# Designing a minibinder against a VOC family protein

The target is a VOC family protein from Actinomycetota.

Target sequence: MASFPALTHVAVTVSDLTASIEWYTRVFGAPPVLDEDEESGSYHHAVFALGGGTMFGLHAHTGAAPSGTFDERQVGLDHIAFGCTAAELEQWRSRLDELDIAHGGIKAAAYGSGLSFRDPDNIALEFFAPPG

Starting binder sequence: SSKSKHNPQAVLALTNEQKFGLLQYAAGHHHIPMSAELINQIVAFLNELHREHPERPDYPARAIEATLEAGKEKGVKTVEDAKAAFREDIARN

Predicted structure:
Amino acid sequence: MASFPALTHVAVTVSDLTASIEWYTRVFGAPPVLDEDEESGSYHHAVFALGGGTMFGLHAHTGAAPSGTFDERQVGLDHIAFGCTAAELEQWRSRLDELDIAHGGIKAAAYGSGLSFRDPDNIALEFFAPPG
Amino acid sequence: SSKSKHNPQAVLALTNEQKFGLLQYAAGHHHIPMSAELINQIVAFLNELHREHPERPDYPARAIEATLEAGKEKGVKTVEDAKAAFREDIARN
């Protein structure tokens, strides 16, 4: 039996697609590769390419006003983590400072180090580096 | 012409793994069957387009769009189908 497959994409619903495209473009360092209405017309998506070929989508649903805010304590998504080296983690902290994006600072532990921050809808994001 | 769905500069900057992921994503969302082998062949075609036409950084993105359009209308089974779709696109535009 084959091992369980890897993630190919993840999508998050955002309240202001234009603002989120601008914010994620600054953070990812590249614009979306795809920006279109989904074929059924139920949402618009802007799609970013991450390392290794995983796609990260921003969805704006048609006909519905945005409601609620992200809260990791609600049943559902808690956070999304992007993997890097410890040296890269320092570079990402400096980059978030340059972008004037608030963050929790690098939190080191025996199992690795994390750098937490929030997108415009308060979605919990993290850079994580294993030890070394 | 019509608004581009794919960003030409963003597509041009992608690694082969990212081009594969994009094609897999887009084909899936448009319900177009594309095997991993076909996707790899299309990625090679996109790279060839850039090598042969460095003055046209928009060609890889246009080839992706043309391939997906053809896939929705009549199917794409081989890389030659993708190449034909692209040739038709540049002939019209």

Every structure and binding outcome here comes from computation, not experiment.

## Step 1. K5Y/Q18E/L22E/Y25Q

The binder mutations K5Y/Q18E/L22E/Y25Q score far below the starting design, which remains the incumbent, or best design so far. The variant cannot be placed reliably on the target.

Originally, the binder's loop residue K5 forms a salt bridge with target E36. On binder helix 2, Q18 hydrogen-bonds to the backbone of target L50, and L22 rests against target V33 and M55. Binder Y25 lies among target H9, L34, H45, V47 and M55, hydrogen-bonding to H45. Putting polar groups on this largely hydrophobic surface is probably costly, though the four effects cannot be separated.

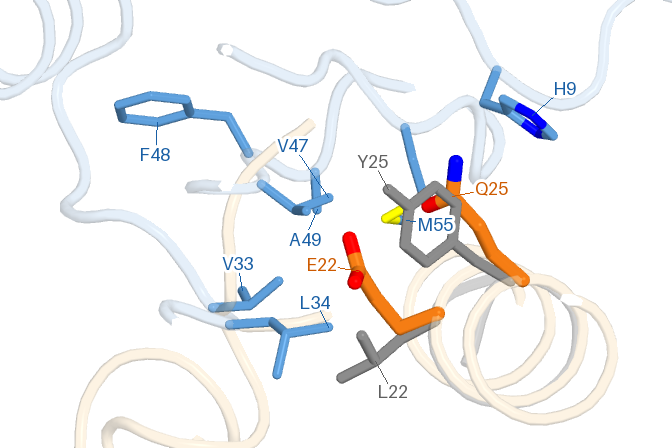
Y25Q/L22E laid onto the incumbent's pose, with old side chains gray, new ones orange and target residues, including V33, V47 and M55, blue. Each close-up shows one of several predicted models, with close polar atoms joined by dashes; the text follows the consensus of the predictions, so the two can differ.

## Step 2. L22N

With L22N alone, computed binding goes down sharply. The leucine on helix 2 covers target V33 and M55, whereas the asparagine variant has no dependable bound structure. The two side chains are similar in size, so polarity is the likely problem: a buried amide gives up water and finds poor hydrogen-bond partners in valine and methionine. L22 stays.

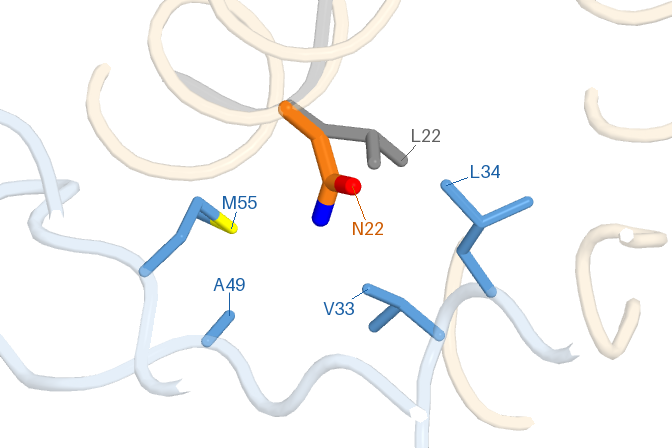
L22N overlaid on the incumbent's pose, beside target V33, L34, A49 and M55.

## Step 3. H30N

H30N scores level with the incumbent and is not adopted. On binder helix 2, H30 hydrogen-bonds to target E36 and E39, while the shorter asparagine only grazes E39. Binder K5 also loses its salt bridge to target E36, and binder H29 its packing against target H45. These contacts appear to contribute little overall, perhaps because water can satisfy the same polar groups.

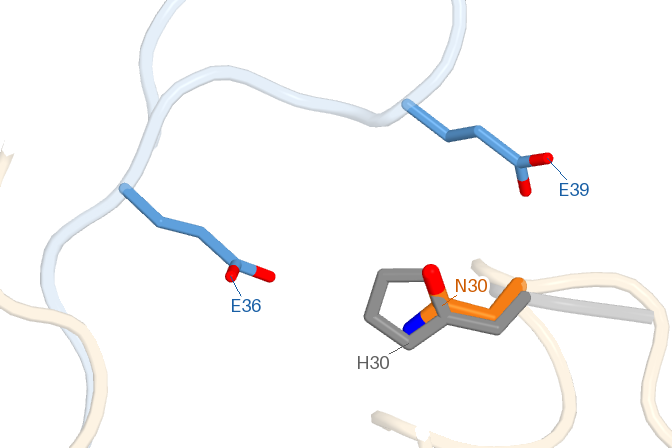
H30N with target E36 and E39.

## Step 4. A10R/L14K/Q18R/L22R

A10R/L14K/Q18R/L22R is far inferior by the score and is discarded. In the incumbent, A10 on helix 1, L14 in the following loop and L22 on helix 2 converge on target V33, while binder Q18 lies against target A49. The variant yields no trustworthy complex. Long, positive side chains plausibly crowd this nonpolar patch, and burying their charges would be expensive.

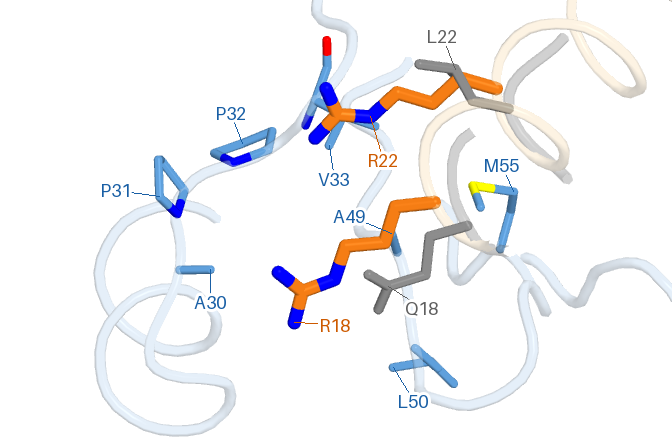
Q18R/L22R laid onto the incumbent's pose, near target V33, A49, L50 and M55.

## Step 5. E17P/Q24F

E17P/Q24F scores below the incumbent, so neither helix 2 mutation is kept. Binder E17 sits against target G52, whereas proline only brushes target G52 and G53. Phenylalanine packs against target T8, which binder Q24 scarcely reaches. The added contact does not rescue the pair. Proline's backbone constraint or the lost glutamate may be responsible, but neither is isolated.

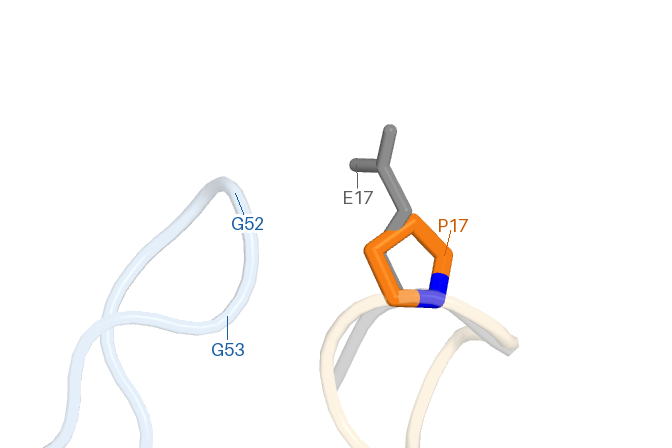
E17P beside target G52 and G53.

## Step 6. V11I/Q18N/L22K/Q24N

Computed binding goes far down with V11I/Q18N/L22K/Q24N, and the incumbent stands. No convincing bound arrangement emerges. Binder V11 and Q24 have only marginal contacts to lose. Shortening Q18 could break its hydrogen bond to target L50, and L22K brings a charge to target V33 and M55. The result fits the need for a nonpolar residue suggested by step 2.

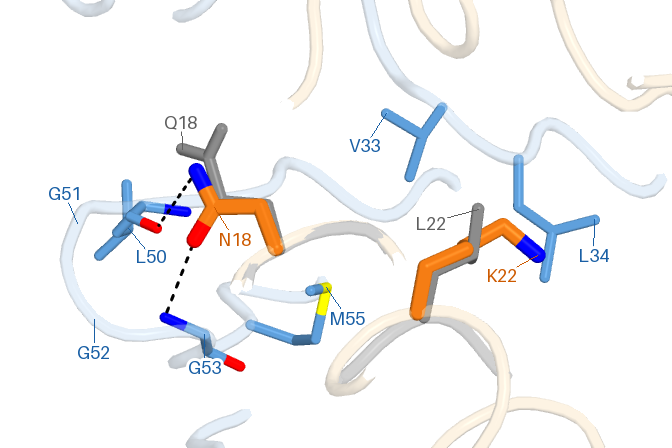
Q18N/L22K with target residues including V33, L50 and M55.

## Step 7. N7W/V11W/L14Y/Y25A

N7W/V11W/L14Y/Y25A scores far below the incumbent and is dropped. Binder N7, V11 and L14 all lie by target V33, with N7 making a backbone hydrogen bond to it. Three aromatic replacements may overfill that space, while Y25A removes the ring and hydroxyl behind the binder's broadest contact. The variant's placement is too uncertain to distinguish these explanations.

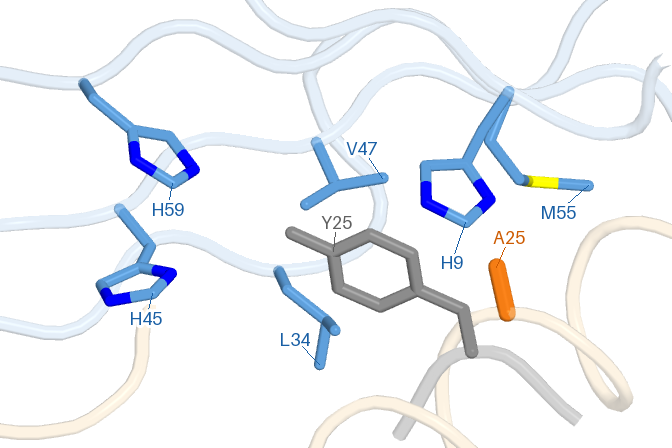
Y25A among target H9, L34, H45, V47, M55 and H59.

## Step 8. K5R/H6F

K5R/H6F scores above the starting design and becomes the incumbent. Both positions belong to the binder's N-terminal loop, which runs alongside a target strand. Arginine keeps lysine's backbone hydrogen bond to target D35 and salt bridge to target E36, and adds packing against target L34.

Phenylalanine rests on that same leucine, as histidine did, but its nonpolar ring is probably a better match. Either mutation, or both, could supply the gain.

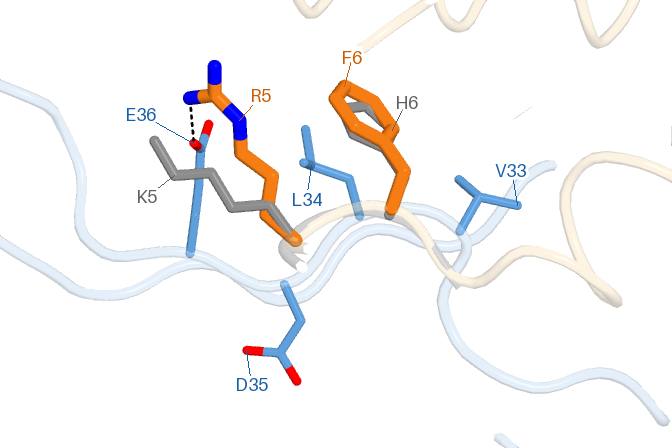
K5R/H6F alongside target V33, L34, D35 and E36.

## Step 9. E17S/Q24H

By the score, E17S/Q24H is inferior, and it is left behind. Serine trades glutamate's packing against target G52 for glancing contact with G52 and G53, and histidine remains at the fringe of target T8. Binder H29 and H30 gain packing against target Y43 and E39, respectively, to no net benefit. As in step 5, losing E17 may be the cost, but Q24 changes both times too.

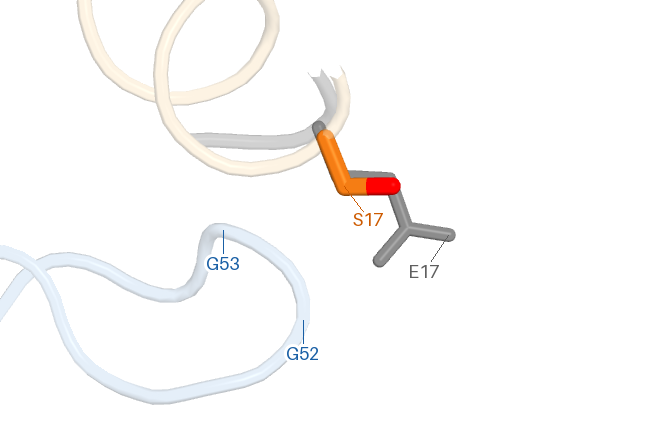
E17S beside target G52 and G53.

## Step 10. H30R

With H30R, computed binding goes up, and the mutation joins the incumbent. Histidine's hydrogen bond to target E36 becomes a salt bridge, although binder R5 loses its packing against target L34.

Histidine is mostly uncharged at neutral pH, whereas arginine is positive and reaches farther. Since neutral asparagine makes little difference in step 3, the likely advantage is a charge that complements this acidic part of the target.

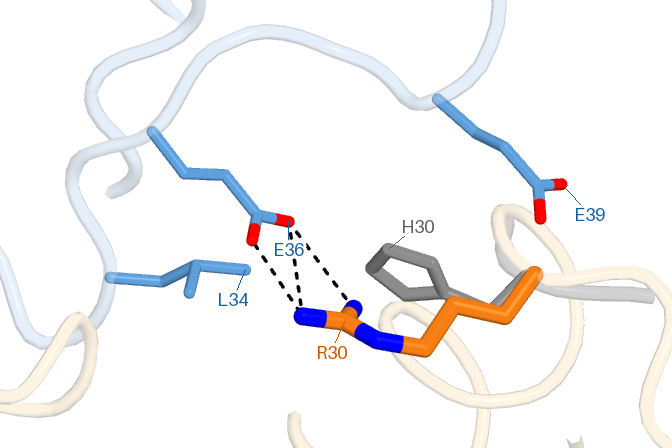
H30R with target L34, E36 and E39.

## Step 11. L49I

L49I leaves computed binding essentially unchanged and is not carried forward. Neither side chain at this helix 3 position makes lasting contact with the target. Exchanging one hydrophobic isomer for another presumably preserves the binder's fold as well.

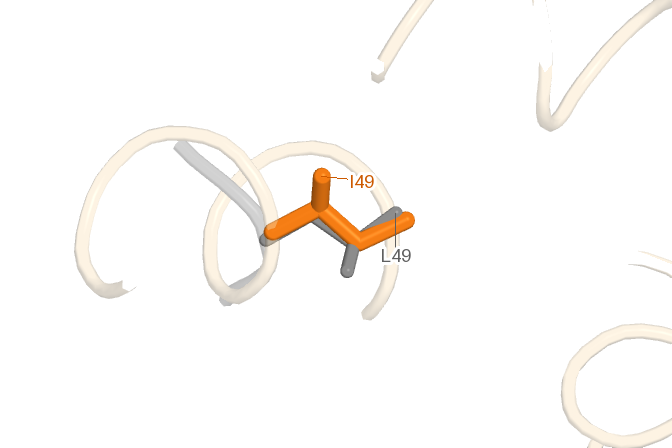
L49I, with no target residue close enough to draw.

## Step 12. R5A/F6W/A10I/K72A

R5A/F6W/A10I/K72A scores far below the incumbent and is rejected. Binder A5 keeps the backbone hydrogen bond to target D35 but loses arginine's packing and salt bridge with target E36. On helix 4, K72A removes a salt bridge to target E39.

Binder W6 still meets target L34, and I10 reaches target P31 as well as V33. Binder N7 gains packing, but L14, Q18 and Y25 lose theirs against target V33, A49 and L34, respectively. Lost charge pairing and displacement by bulkier residues may both contribute.

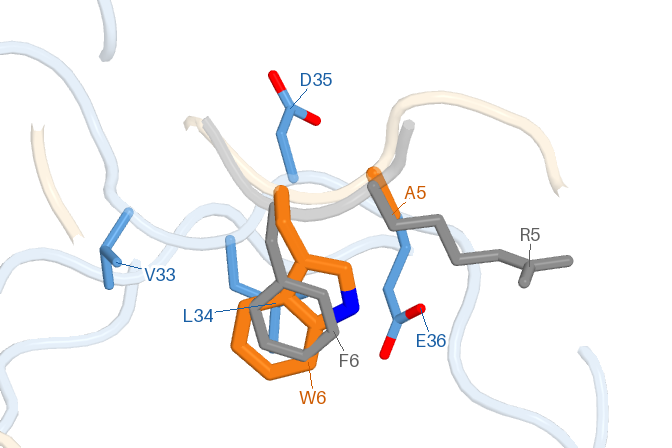
R5A/F6W alongside target V33, L34, D35 and E36.

## Step 13. Q9E

Q9E scores about the same as the incumbent, which keeps its glutamine. This helix 1 position has no persistent target contact before or after, so the added negative charge probably faces solvent.

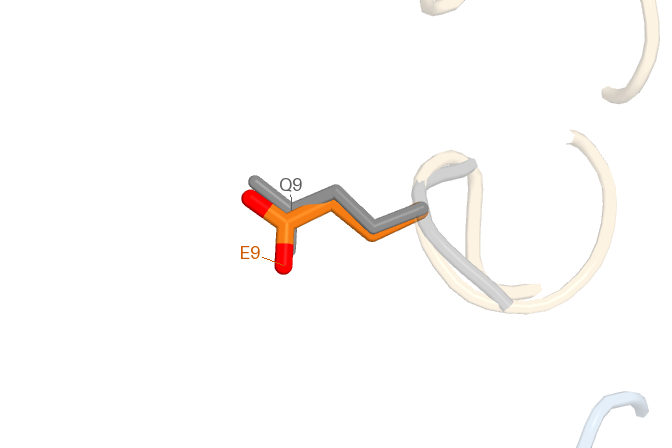
Q9E, with no target residue near enough to show.

## Step 14. Q9E/N40S

Q9E/N40S is neither superior nor inferior by the score, and the incumbent holds. Like position 9, position 40 on helix 3 does not steadily engage the target with either side chain. Polar exchanges at these sites appear to be tolerated without helping.

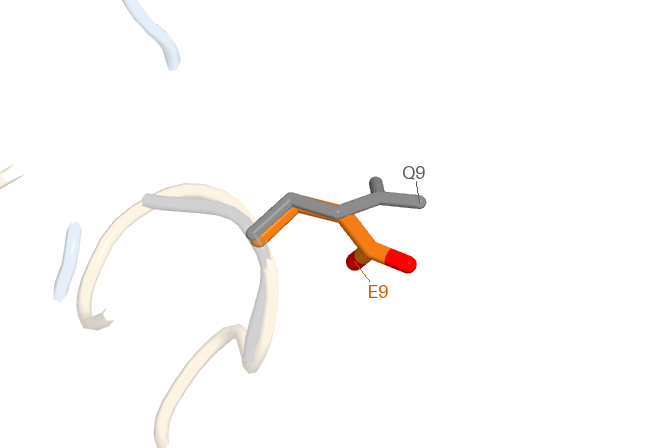
Q9E in the double mutant, with no target residue within drawing range.

## Step 15. G21L/Y25W

Computed binding goes down steeply with G21L/Y25W, so both are set aside. The variant has no reliable docked position. Binder G21 lightly touches target G53 and M55, and its lack of a side chain may let helix 2 approach closely. Tryptophan is aromatic but larger than Y25, and lacks the hydroxyl suited to bonding with target H45. Either mutation could spoil a close fit.

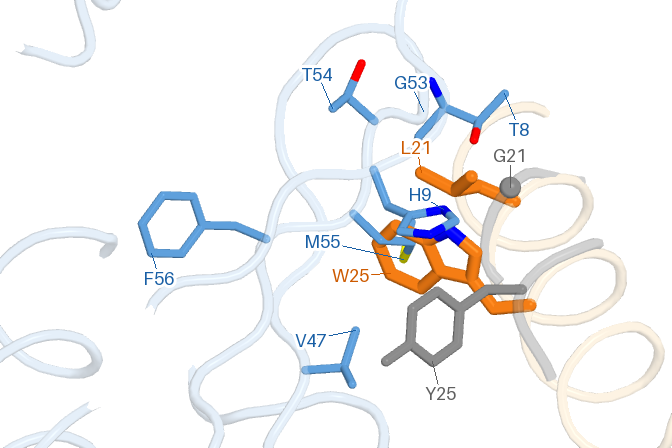
G21L/Y25W overlaid on the incumbent's pose, near target H9, V47, G53 and M55.

## Step 16. V11L/H31L/A36D/Q41E

V11L/H31L/A36D/Q41E is superior by the score, and all four mutations enter the incumbent. None of the new side chains contacts the target consistently. V11L gives up a faint touch on target V33, and the loop mutation H31L removes a hydrogen bond to target E39. A36D and Q41E lie on helix 3, outside the interface.

Elsewhere, binder N7 gains packing against target V33, while binder H29 loses it against target H45. These contacts do not explain the improvement. An indirect effect on the binder's shape is possible.

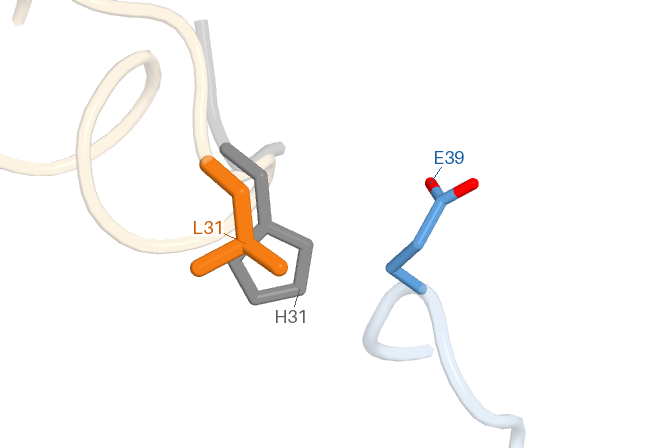
H31L with target E39.

## Step 17. R5A/N7L/A10L/L14M

R5A/N7L/A10L/L14M scores far below the new incumbent and is not retained. Binder A5 preserves contact with target D35 and E36, L10 and M14 still cover target V33, and L10 also reaches target P31.

The clearest loss is at binder position 7, where leucine lies against target P31 and gives up asparagine's packing and backbone hydrogen bond with target V33. Side-chain changes can shift a backbone, and here they may loosen the loop's pairing with the target strand. No mutation can be singled out.

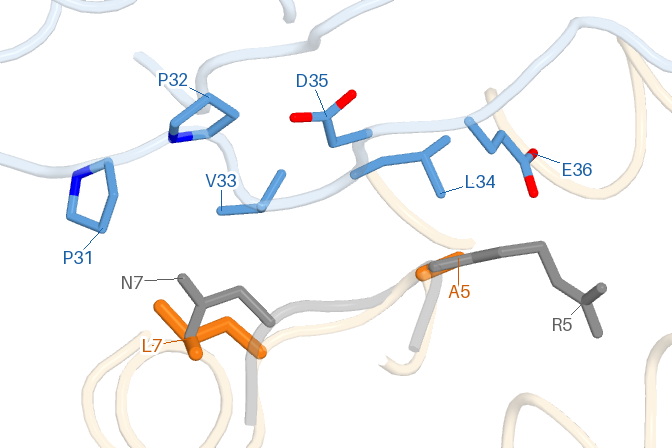
R5A/N7L along target P31 through E36.

## Step 18. Q18L/G21F/A26M/K72H

With Q18L/G21F/A26M/K72H, computed binding goes far down, leaving the incumbent in place. No credible complex is predicted. Leucine lacks the amide with which Q18 can bond to target L50, and histidine is a poor substitute for K72 in its salt bridge to target E39. Phenylalanine may collide with target G53 and M55, consistent with step 15. Binder A26 has no stable target contact to lose.

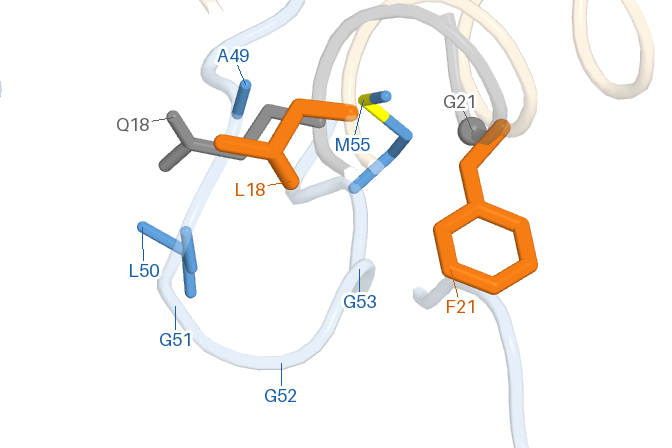
Q18L/G21F with target A49 through G53 and M55.

## Step 19. N7F/A10R/Y25T/H29L

N7F/A10R/Y25T/H29L is far inferior by the score and is discarded. How the variant would sit on the target is unresolved. N7F and A10R add bulk around target V33, and threonine is probably too short to span the surface that Y25 covers. Binder H29 only skims target H9, E39, Y43 and H45, so its replacement may matter less, though this is untested.

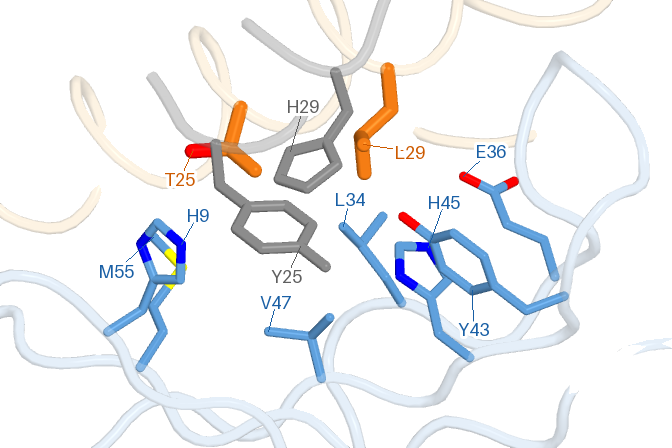
Y25T/H29L among target residues including H9, Y43, H45 and V47.

## The final design and what the target wants

The best design is the incumbent from step 16. It carries K5R/H6F/V11L/H30R/H31L/A36D/Q41E, scores far above the start and has a confidently predicted interface.

Final binder sequence: SSKSRFNPQALLALTNEQKFGLLQYAAGHRLIPMSDELINEIVAFLNELHREHPERPDYPARAIEATLEAGKEKGVKTVEDAKAAFREDIARN

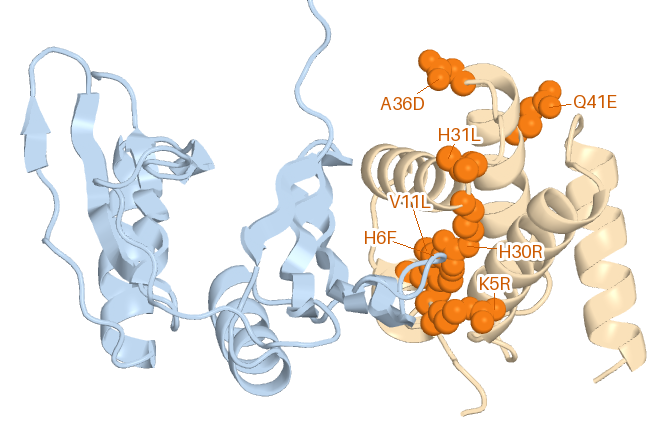
The final complex, with the target pale blue, the binder pale orange and side chains that differ from the start as orange spheres.

The predictions favor a closely fitted hydrophobic center on binder helix 2. L22 covers target V33, L34 and M55, and its importance is supported by a single mutation. Y25 spreads across the neighboring strands and hydrogen-bonds to target H45. Every variant replacing it scores far lower, although each carries other mutations. With the same caveat, the predictions favor Q18 for its bond to the target backbone, glycine at position 21, and keeping the E17 and Q24 pair.

Along the target strand, the favored binder loop makes backbone hydrogen bonds from R5 to target D35 and from N7 to target V33, with nonpolar F6 against target L34. Small A10 and aliphatic L14 complete the binder's cover over target V33. The acidic patch is best matched by positive side chains, with binder R30 facing target E36 and binder K72 facing target E39.

For predicted binding, the things to avoid are polar or charged residues at binder position 22, much added bulk at position 21 or around target V33, and combinations that disturb the loop's backbone pairing or strip positive charge from beside the target's glutamates.